Mutating a nanobody against an Lcl C-terminal domain

The target was an Lcl C-terminal domain-containing protein from Xanthomonadales.

Target sequence: MLTLKIHPEGTVDIGIDSPAAGITVSAPAPLLPPKLEWSATLCDGKSVDYAAAEKACAALGEGWRLPTRMELESILDLTRHNPAIDTVRFPDTKSDWYWTSTPCSWAPSCAWIVSFDRGDAGHNDRYGKACVRAVRVVSAGQ

Starting nanobody, numbered sequentially rather than by an antibody scheme: QVQLVETGGGLVQPGGSLRLSCTASGFTFGGNMMTWYRQAPGKQRELVAVIISTGTETNYTDSVRGRFTISRDNTKNMVYLQMNSLKPEDTAVYYCNVGGRSSWGQGTQVTVSS

In silico complex, binder last:
């Protein structure tokens, strides 16, 4: 007998519950996308080096960190410009480059940055400067 | 507005040398890593050399290592590429760039031919 149980968070259990088979198989369902919480632009809107950016994120409390490139790109709004973001939701966004935690493959001290002027990606070394916005995961699938 | 102006290209014989210059404006030059790229006809643009914002660390693609030297002058907003022991396969348009961003100059043509 094949059984399916779908949990409210999107996890699916698949079981074979038969005396003839004598096995039960469970597979995890795909997780729902995580819900993210975003800080204001940190460091009073100034561009800072990577170490200062990490420190500013950590100062907000547990769970706060620099976003990955994918996370930061998820709040871009390319139907807008200067800044390329929903300014009702994010009124303090600089039309400038923002740090991500995603490393570059060609330099170990290099990370990707994302522009909120036009929505471009770029990269900079850890001693270079960019603006800062922190992120925190609130819950998976919220 | 980012502006990048490359100069110093030309025609040179194999084994020769050229020095490329890039004048940069419209951004905080000393807060950004700089890169030289090149593009030969029919090929994708490829990385040549990178220099970090402070100028203290560099890296090169394998085909130019030991022959090319990237440097910068943060007081003049300039980045340079010294190209020695040039080979025909170095023939390309050379571009400077700010951290792989989408703003590009016109480039400068380097042609290595006998």
């Amino acid at each position: 007998m094949l059984t399916l149980k779908i949990h409210p968070e999107g996890t699916v259990d698949i079981g074979i519950d038969s005396p003839a088979a004598g096995i039960t198989v469970s597979a995890p369902a795909p997780l729902l996308p995580p819900k993210l919480e975003w800080s204001a632009t940190l460091c009073d809107g100034k561009s800072v080096d990577y170490a200062a950016a990490e420190k500013a994120c950590a100062a907000l409390g547990e769970g706060w960190r620099l976003p990955t490139r994918m996370e930061l790109e998820s709040i871009l709004d390319l139907t807008r410009h200067n800044p390329a973001i929903d300014t009702v939701r994010f009124p303090d966004t600089k039309s400038d480059w923002y740090w991500t935690s995603t490393p570059c493959s060609w330099a170990p001290s290099c990370a990707w940055i994302v522009s909120f002027d036009r929505g471009d990606a770029g990269h900079n070394d850890r001693y270079g400067k960019a603006c800062v916005r922190a992120v925190r995961v609130v819950s998976a699938g919220q | 507005q980012v502006q990048l102006v490359e100069t110093g290209g030309g025609l040179v014989q194999p084994g020769g040398s050229l020095r490329l210059s890039c004048t940069a404006s419209g951004f905080t030059f000393g807060g950004n890593m700089m890169t030289w790229y090149r593009q030969a006809p029919g090929k994708q643009r490829e990385l040549v050399a990178v220099i970090i914002s402070t100028g203290t660390e560099t890296n090169y693609t394998d085909s130019v290592r030991g022959r090319f030297t990237i440097s910068r002058d943060n007081t003049k907003n300039m980045v340079y590429l010294q190209m020695n022991s040039l080979k025909p396969e170095d023939t390309a348009v050379y571009y400077c760039n700010v951290g792989g961003r989408s703003s590009w100059g016109q480039g400068t043509q380097v042609t290595v031919s006998s």

All structures and binding effects here were computed, not measured, and could be mistaken.

The first candidate changed the nanobody's T to A at position 54 and R to Y at position 101. Binding-wise, it was predicted to be badly impaired. T54 in CDR2 had rested against the target's Y127, and R101 in CDR3 against the target's W97. The variant had no reliable placement, so either the shorter alanine or the rigid tyrosine could have been responsible. The starting sequence remained the working design.

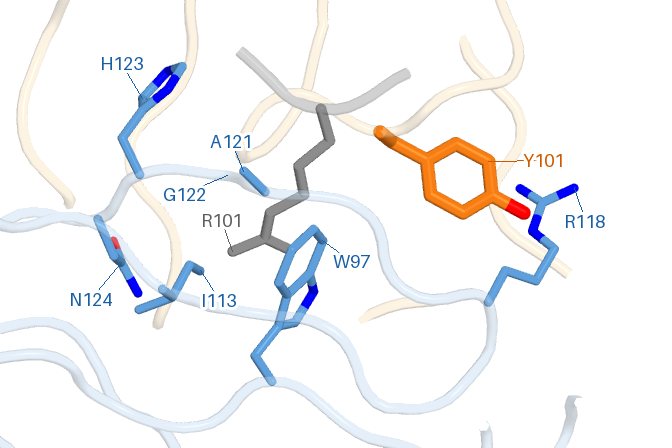
R to Y at position 101 near the target's W97 and I113, with the old side chain gray, the new one orange and target residues blue. Throughout, dashed lines are the polar contacts of just the one model drawn; the text follows the consensus of the predictions, so the two can differ.

The second candidate paired T to S at position 35 with S to R at position 53. I'd call it a heavy loser for predicted binding, and it was dropped. T35 in CDR1 had made no lasting contact, but S53 in CDR2 had hydrogen-bonded to the target's D125 and the backbone of its G128. No dependable pose emerged. Arginine may have been too long for a spot that suited a small hydroxyl, though its effect was not isolated.

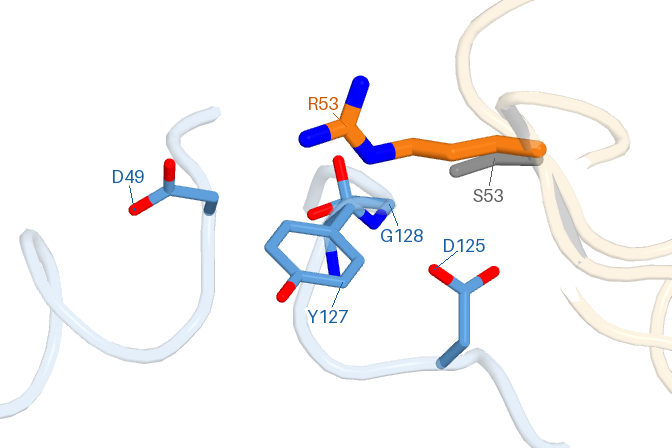
S to R at position 53, overlaid on the earlier pose near the target's D125, Y127 and G128.

The third candidate made one mutation in CDR1, G to D at position 31. It improved predicted binding. The glycine's backbone had hydrogen-bonded to the target's N124 and K129. Aspartate kept those bonds and added a side chain that lay against that lysine and formed a salt bridge, a plausible source of the gain. The nanobody's L47 and V50 also picked up contact with the target's W106. This became the working design.

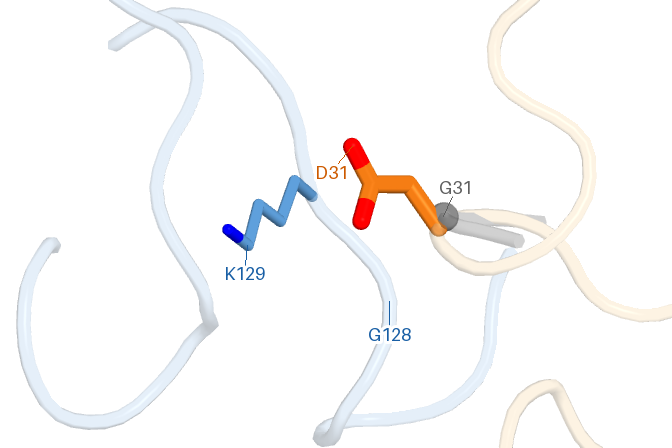
G to D at position 31 beside the target's G128 and K129.

Next came T to N at position 35 with G to N at position 99. The pair seemed to enhance affinity in the prediction. T35 had only grazed the target's W106, whereas N35 hydrogen-bonded to the target's H123. In CDR3, N99 kept the backbone-to-backbone bond with that histidine, gave up another bond to it, and gained contact with the target's I113. Asparagine offers both modest reach and a polar amide, which may have suited both spots. Neither mutation could be credited alone, and both were carried forward.

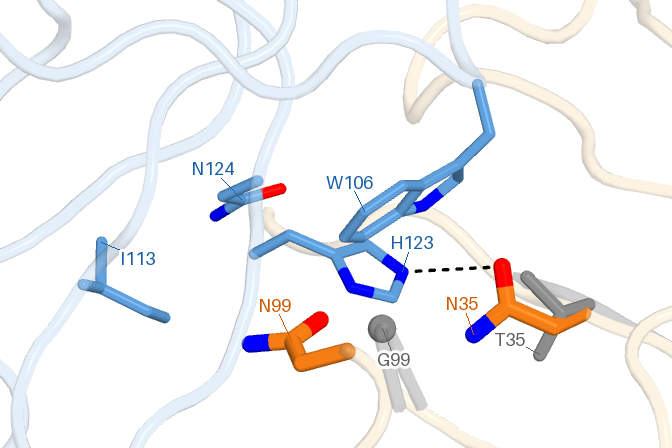
T to N at position 35 and G to N at position 99, with the target's W106, I113 and H123.

The fifth candidate combined N to S at position 99 with G to V at position 100. Its modelled binding was severely impaired. S99 still hydrogen-bonded to the target's H123 but no longer touched the target's I113. G100 had only skimmed the target's A121 and H123, while V100 met the target's W97 and I113. Meanwhile the nanobody's R101 lost its hold on that tryptophan. The new contacts may have come at the cost of a better loop arrangement, and the working design stood.

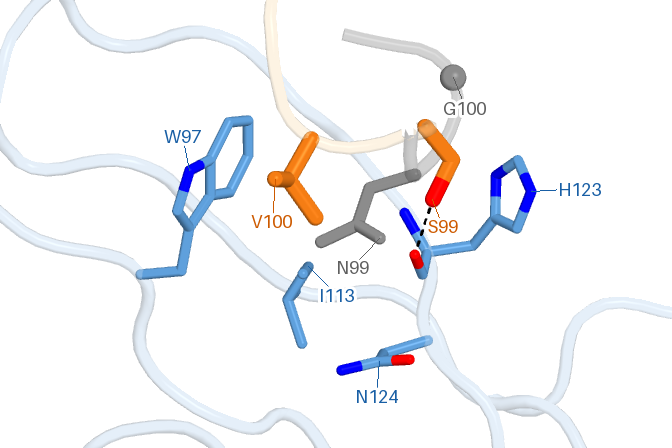
N to S at position 99 and G to V at position 100, near the target's W97, I113 and H123.

The sixth candidate changed V to P at position 50, in CDR2. I'd call it roughly neutral for predicted binding. Valine had touched the target's W106 and A107, and proline retained the tryptophan contact. Both side chains are compact and nonpolar, which may explain the easy exchange. The working design kept valine.

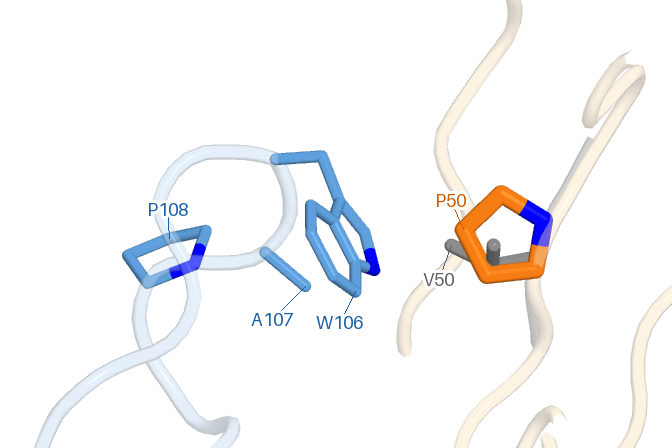
V to P at position 50 beside the target's W106, A107 and P108.

The seventh candidate had V to S at position 50 and E to K at position 57. Together they sharply weakened predicted binding and were discarded. V50's contacts with the target's W106 and A107 disappeared, as did E57's with the target's P108. The nanobody's I52 and T54 also came away from the target's Y127. A polar serine on a nonpolar patch or the charge reversal could have loosened CDR2.

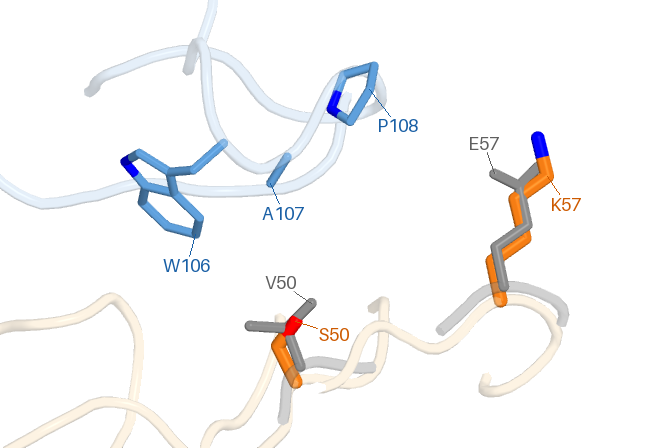
V to S at position 50 and E to K at position 57, near the target's W106, A107 and P108.

The eighth candidate joined M to I at position 33 with V to P at position 50. This combination seemed to raise computed affinity. In CDR1, I33 kept methionine's contacts with the target's H123 and N124, including the backbone hydrogen bond to the latter, but stopped touching the target's D125. P50 sat against the target's A107 and no longer its W106. The contacts did not explain the gain. Since proline alone had been neutral, the stiffer isoleucine may have helped, by itself or together with proline. Both entered the working design.

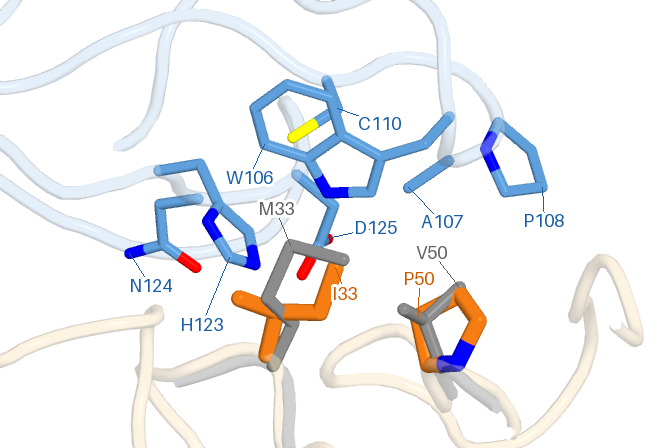
M to I at position 33 and V to P at position 50, with the target's W106, A107, H123 and N124.

The ninth candidate changed T to K at position 54 and T to V at position 58. Binding-wise, the variant was predicted to be much worse. K54 still lay against the target's Y127, while V58 lost threonine's faint touch on the target's P108. The nanobody's N32 gained a hydrogen bond to the target's N124, but its I52 lost contact with the target's Y127. That loss hinted at a disturbed CDR2, and neither mutation was kept.

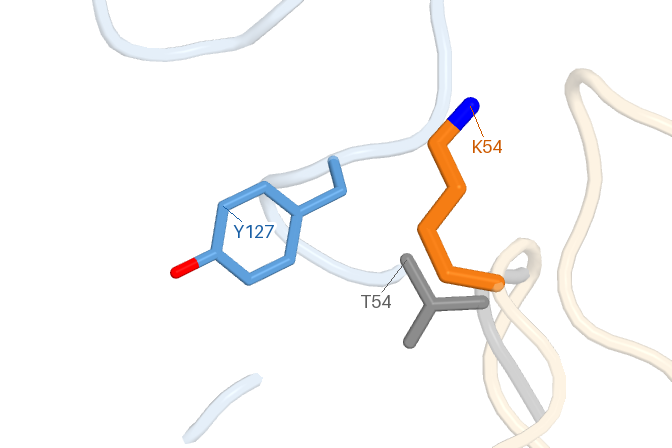
T to K at position 54 beside the target's Y127.

The tenth candidate changed only N to I at position 59, in CDR2. I'd call it a major loss for predicted binding, so asparagine stayed. N59 had hydrogen-bonded to the backbone of the target's W106, and with isoleucine the complex could not be placed reliably. A branched, greasy side chain may have fitted poorly against that polar backbone.

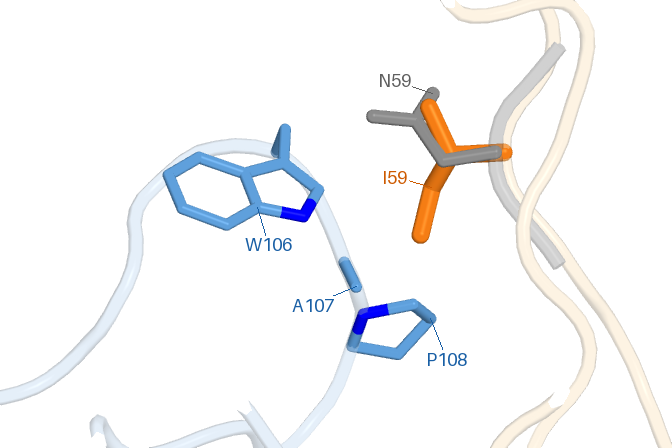
N to I at position 59, overlaid on the earlier pose near the target's W106, A107 and P108.

The eleventh candidate combined S to R at position 53 with G to N at position 100. It greatly weakened modelled binding and was set aside. With no trustworthy pose, only the old contacts offered clues. Arginine again removed the serine hydroxyl from beside the target's D125 and G128, while asparagine added bulk where glycine had skimmed the target's A121 and H123. Either could have caused crowding.

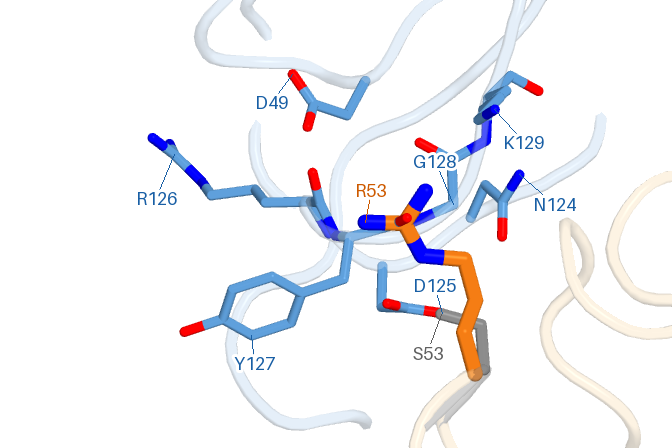
S to R at position 53, overlaid on the earlier pose near the target's D125, G128 and K129.

The twelfth candidate had E to Q at position 57 and R to H at position 101. These seemed to diminish predicted affinity drastically and were not kept. E57 had leaned on the target's P108 and R101 on the target's W97, and the variant found no convincing pose. Arginine can lay its positive charge over an aromatic ring, which the shorter, mostly neutral histidine might not have matched. Losing glutamate's charge could also have mattered.

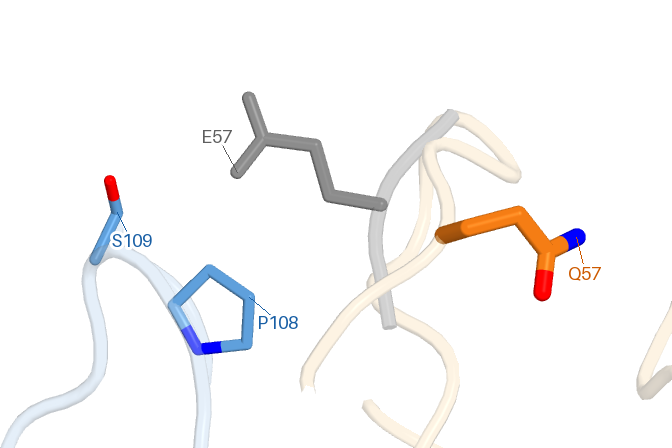
E to Q at position 57, overlaid on the earlier pose near the target's P108 and S109.

The thirteenth candidate changed E to V at position 57 and R to F at position 101. Its computed binding was heavily impaired. V57 lost the target's P108, while F101 spread beyond the target's W97 to its I113, S115 and D120 through G122. The pose shifted, however, breaking the nanobody's D31 salt bridge, its I52 contact with the target's Y127 and its S53 bond to the target's G128. More contact in one place apparently did not repay losses elsewhere, and the working design stayed.

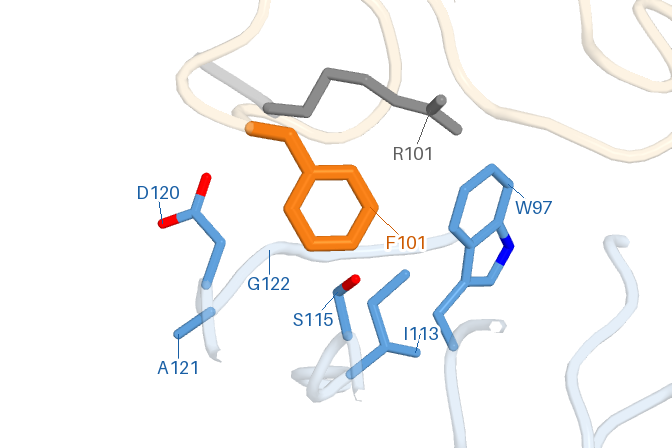
R to F at position 101 among the target's W97, I113, S115 and D120.

The fourteenth candidate made the single mutation G to F at position 100. I'd call it a loser for predicted binding by a wide margin. Glycine had made only glancing contact with the target's A121 and H123, yet phenylalanine left no credible pose. As with valine and asparagine, the loop may have lacked room for a side chain or needed glycine's backbone freedom. Glycine was retained.

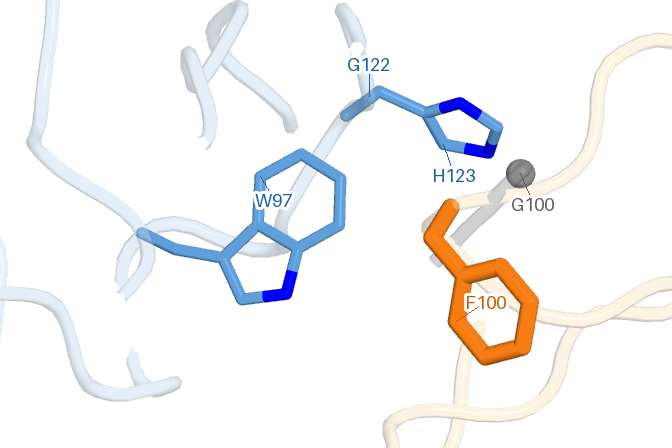
G to F at position 100 near the target's W97, G122 and H123.

The fifteenth candidate tried N to S at position 99 alone. It weakened predicted binding severely and was rejected. N99 had nestled against the target's W97 and I113 while bonding backbone to backbone with the target's H123. The variant adopted a different pose, with S99 just brushing the target's W38, S39 and A40. Asparagine's extra reach may have helped anchor CDR3.

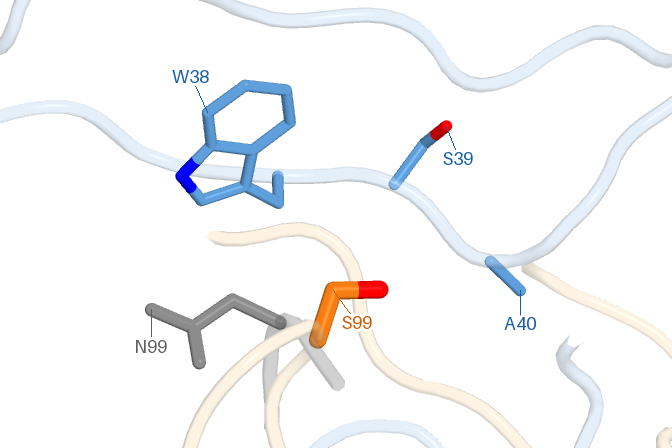
N to S at position 99, with the old binder overlaid on the new pose near the target's W38, S39 and A40.

The sixteenth candidate paired N to K at position 35 with N to M at position 59. In the prediction, affinity seemed to fall steeply, and both were dropped. The asparagines had hydrogen-bonded to the target's H123 and to the backbone of its W106, respectively. No reliable pose remained, and either longer replacement may have overfilled its spot.

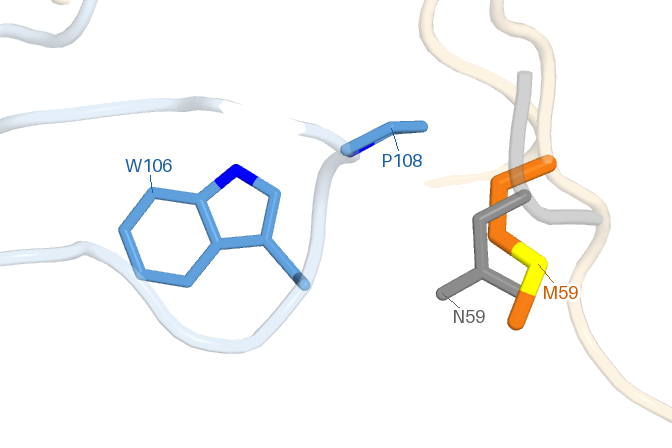
N to M at position 59, overlaid on the earlier pose near the target's W106 and P108.

The seventeenth candidate changed N to A at position 59. Binding-wise, it was predicted to be essentially unchanged. Alanine gave up the hydrogen bond to the target's W106 backbone and only lightly touched that residue and the target's P108. The bond therefore looked dispensable, suggesting that isoleucine, and perhaps methionine, had suffered from size or shape. The working design kept asparagine.

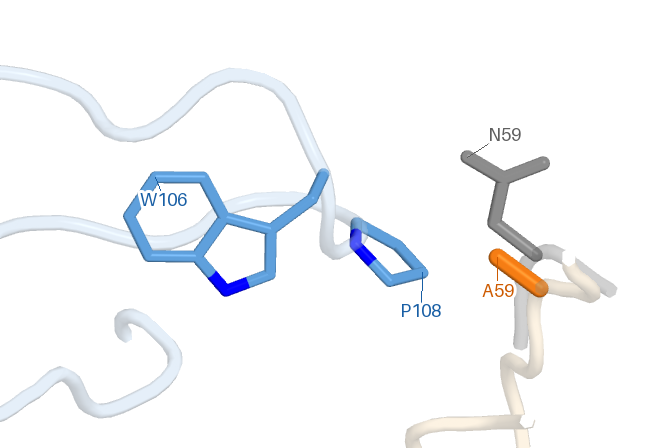
N to A at position 59 beside the target's W106 and P108.

The eighteenth candidate had D to F at position 31 and I to W at position 52. I'd call it a big loser for modelled binding, and it was not kept. Phenylalanine could not form aspartate's salt bridge with the target's K129, and tryptophan may have been too large for isoleucine's place among the target's P108, D125 and Y127. There was no dependable pose to check either idea.

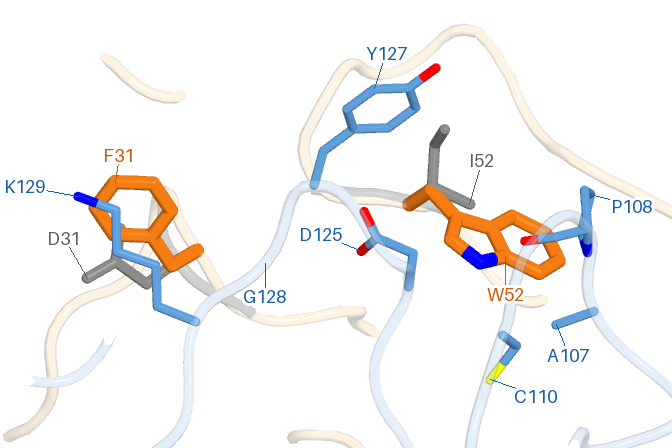
D to F at position 31 and I to W at position 52, overlaid on the earlier pose near the target's P108, D125, Y127 and K129.

The best design overall was the eighth candidate, with a confidently modelled interface and far better predicted binding than the start. It carried G to D at position 31, M to I at position 33, T to N at position 35, V to P at position 50 and G to N at position 99.

Final sequence: QVQLVETGGGLVQPGGSLRLSCTASGFTFGDNIMNWYRQAPGKQRELVAPIISTGTETNYTDSVRGRFTISRDNTKNMVYLQMNSLKPEDTAVYYCNVNGRSSWGQGTQVTVSS

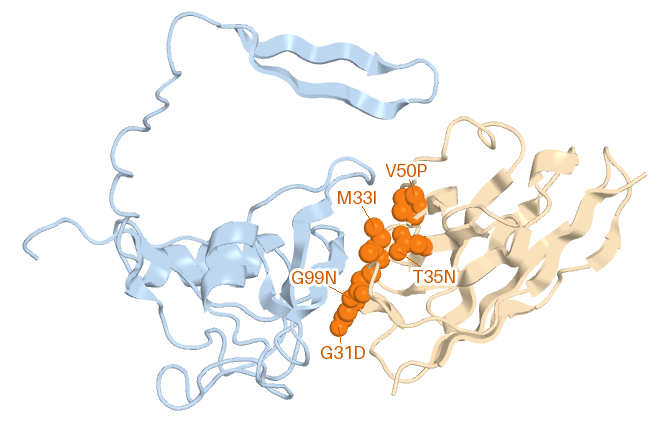
The whole final complex, with the target pale blue, the nanobody pale orange and the side chains that differ from the start as orange spheres.

Along the target's stretch from H123 to K129, the predictions favored an acidic nanobody residue at position 31 facing the lysine, a nonpolar isoleucine at 33, and short hydrogen-bonding side chains at 35 and 53. The nanobody's I52 and T54 covered the target's Y127, and every posed variant that lost the isoleucine's contact there fared much worse.

Against the target's W106 to P108 loop, they favored the nanobody's L47, a compact nonpolar residue at 50, glutamate at 57, and asparagine or alanine at 59. Near the target's W97 and I113, they favored asparagine at 99, glycine at 100 and arginine at 101, although positions 57 and 101 were only ever changed alongside another mutation.

The clearest things to avoid, each shown by a single mutation, were isoleucine at 59, serine at 99 and phenylalanine at 100. Arginine at 53 and rings at 101 were also suspect. Overall, the predictions favored modest side chains that added contact while leaving the existing pose in place.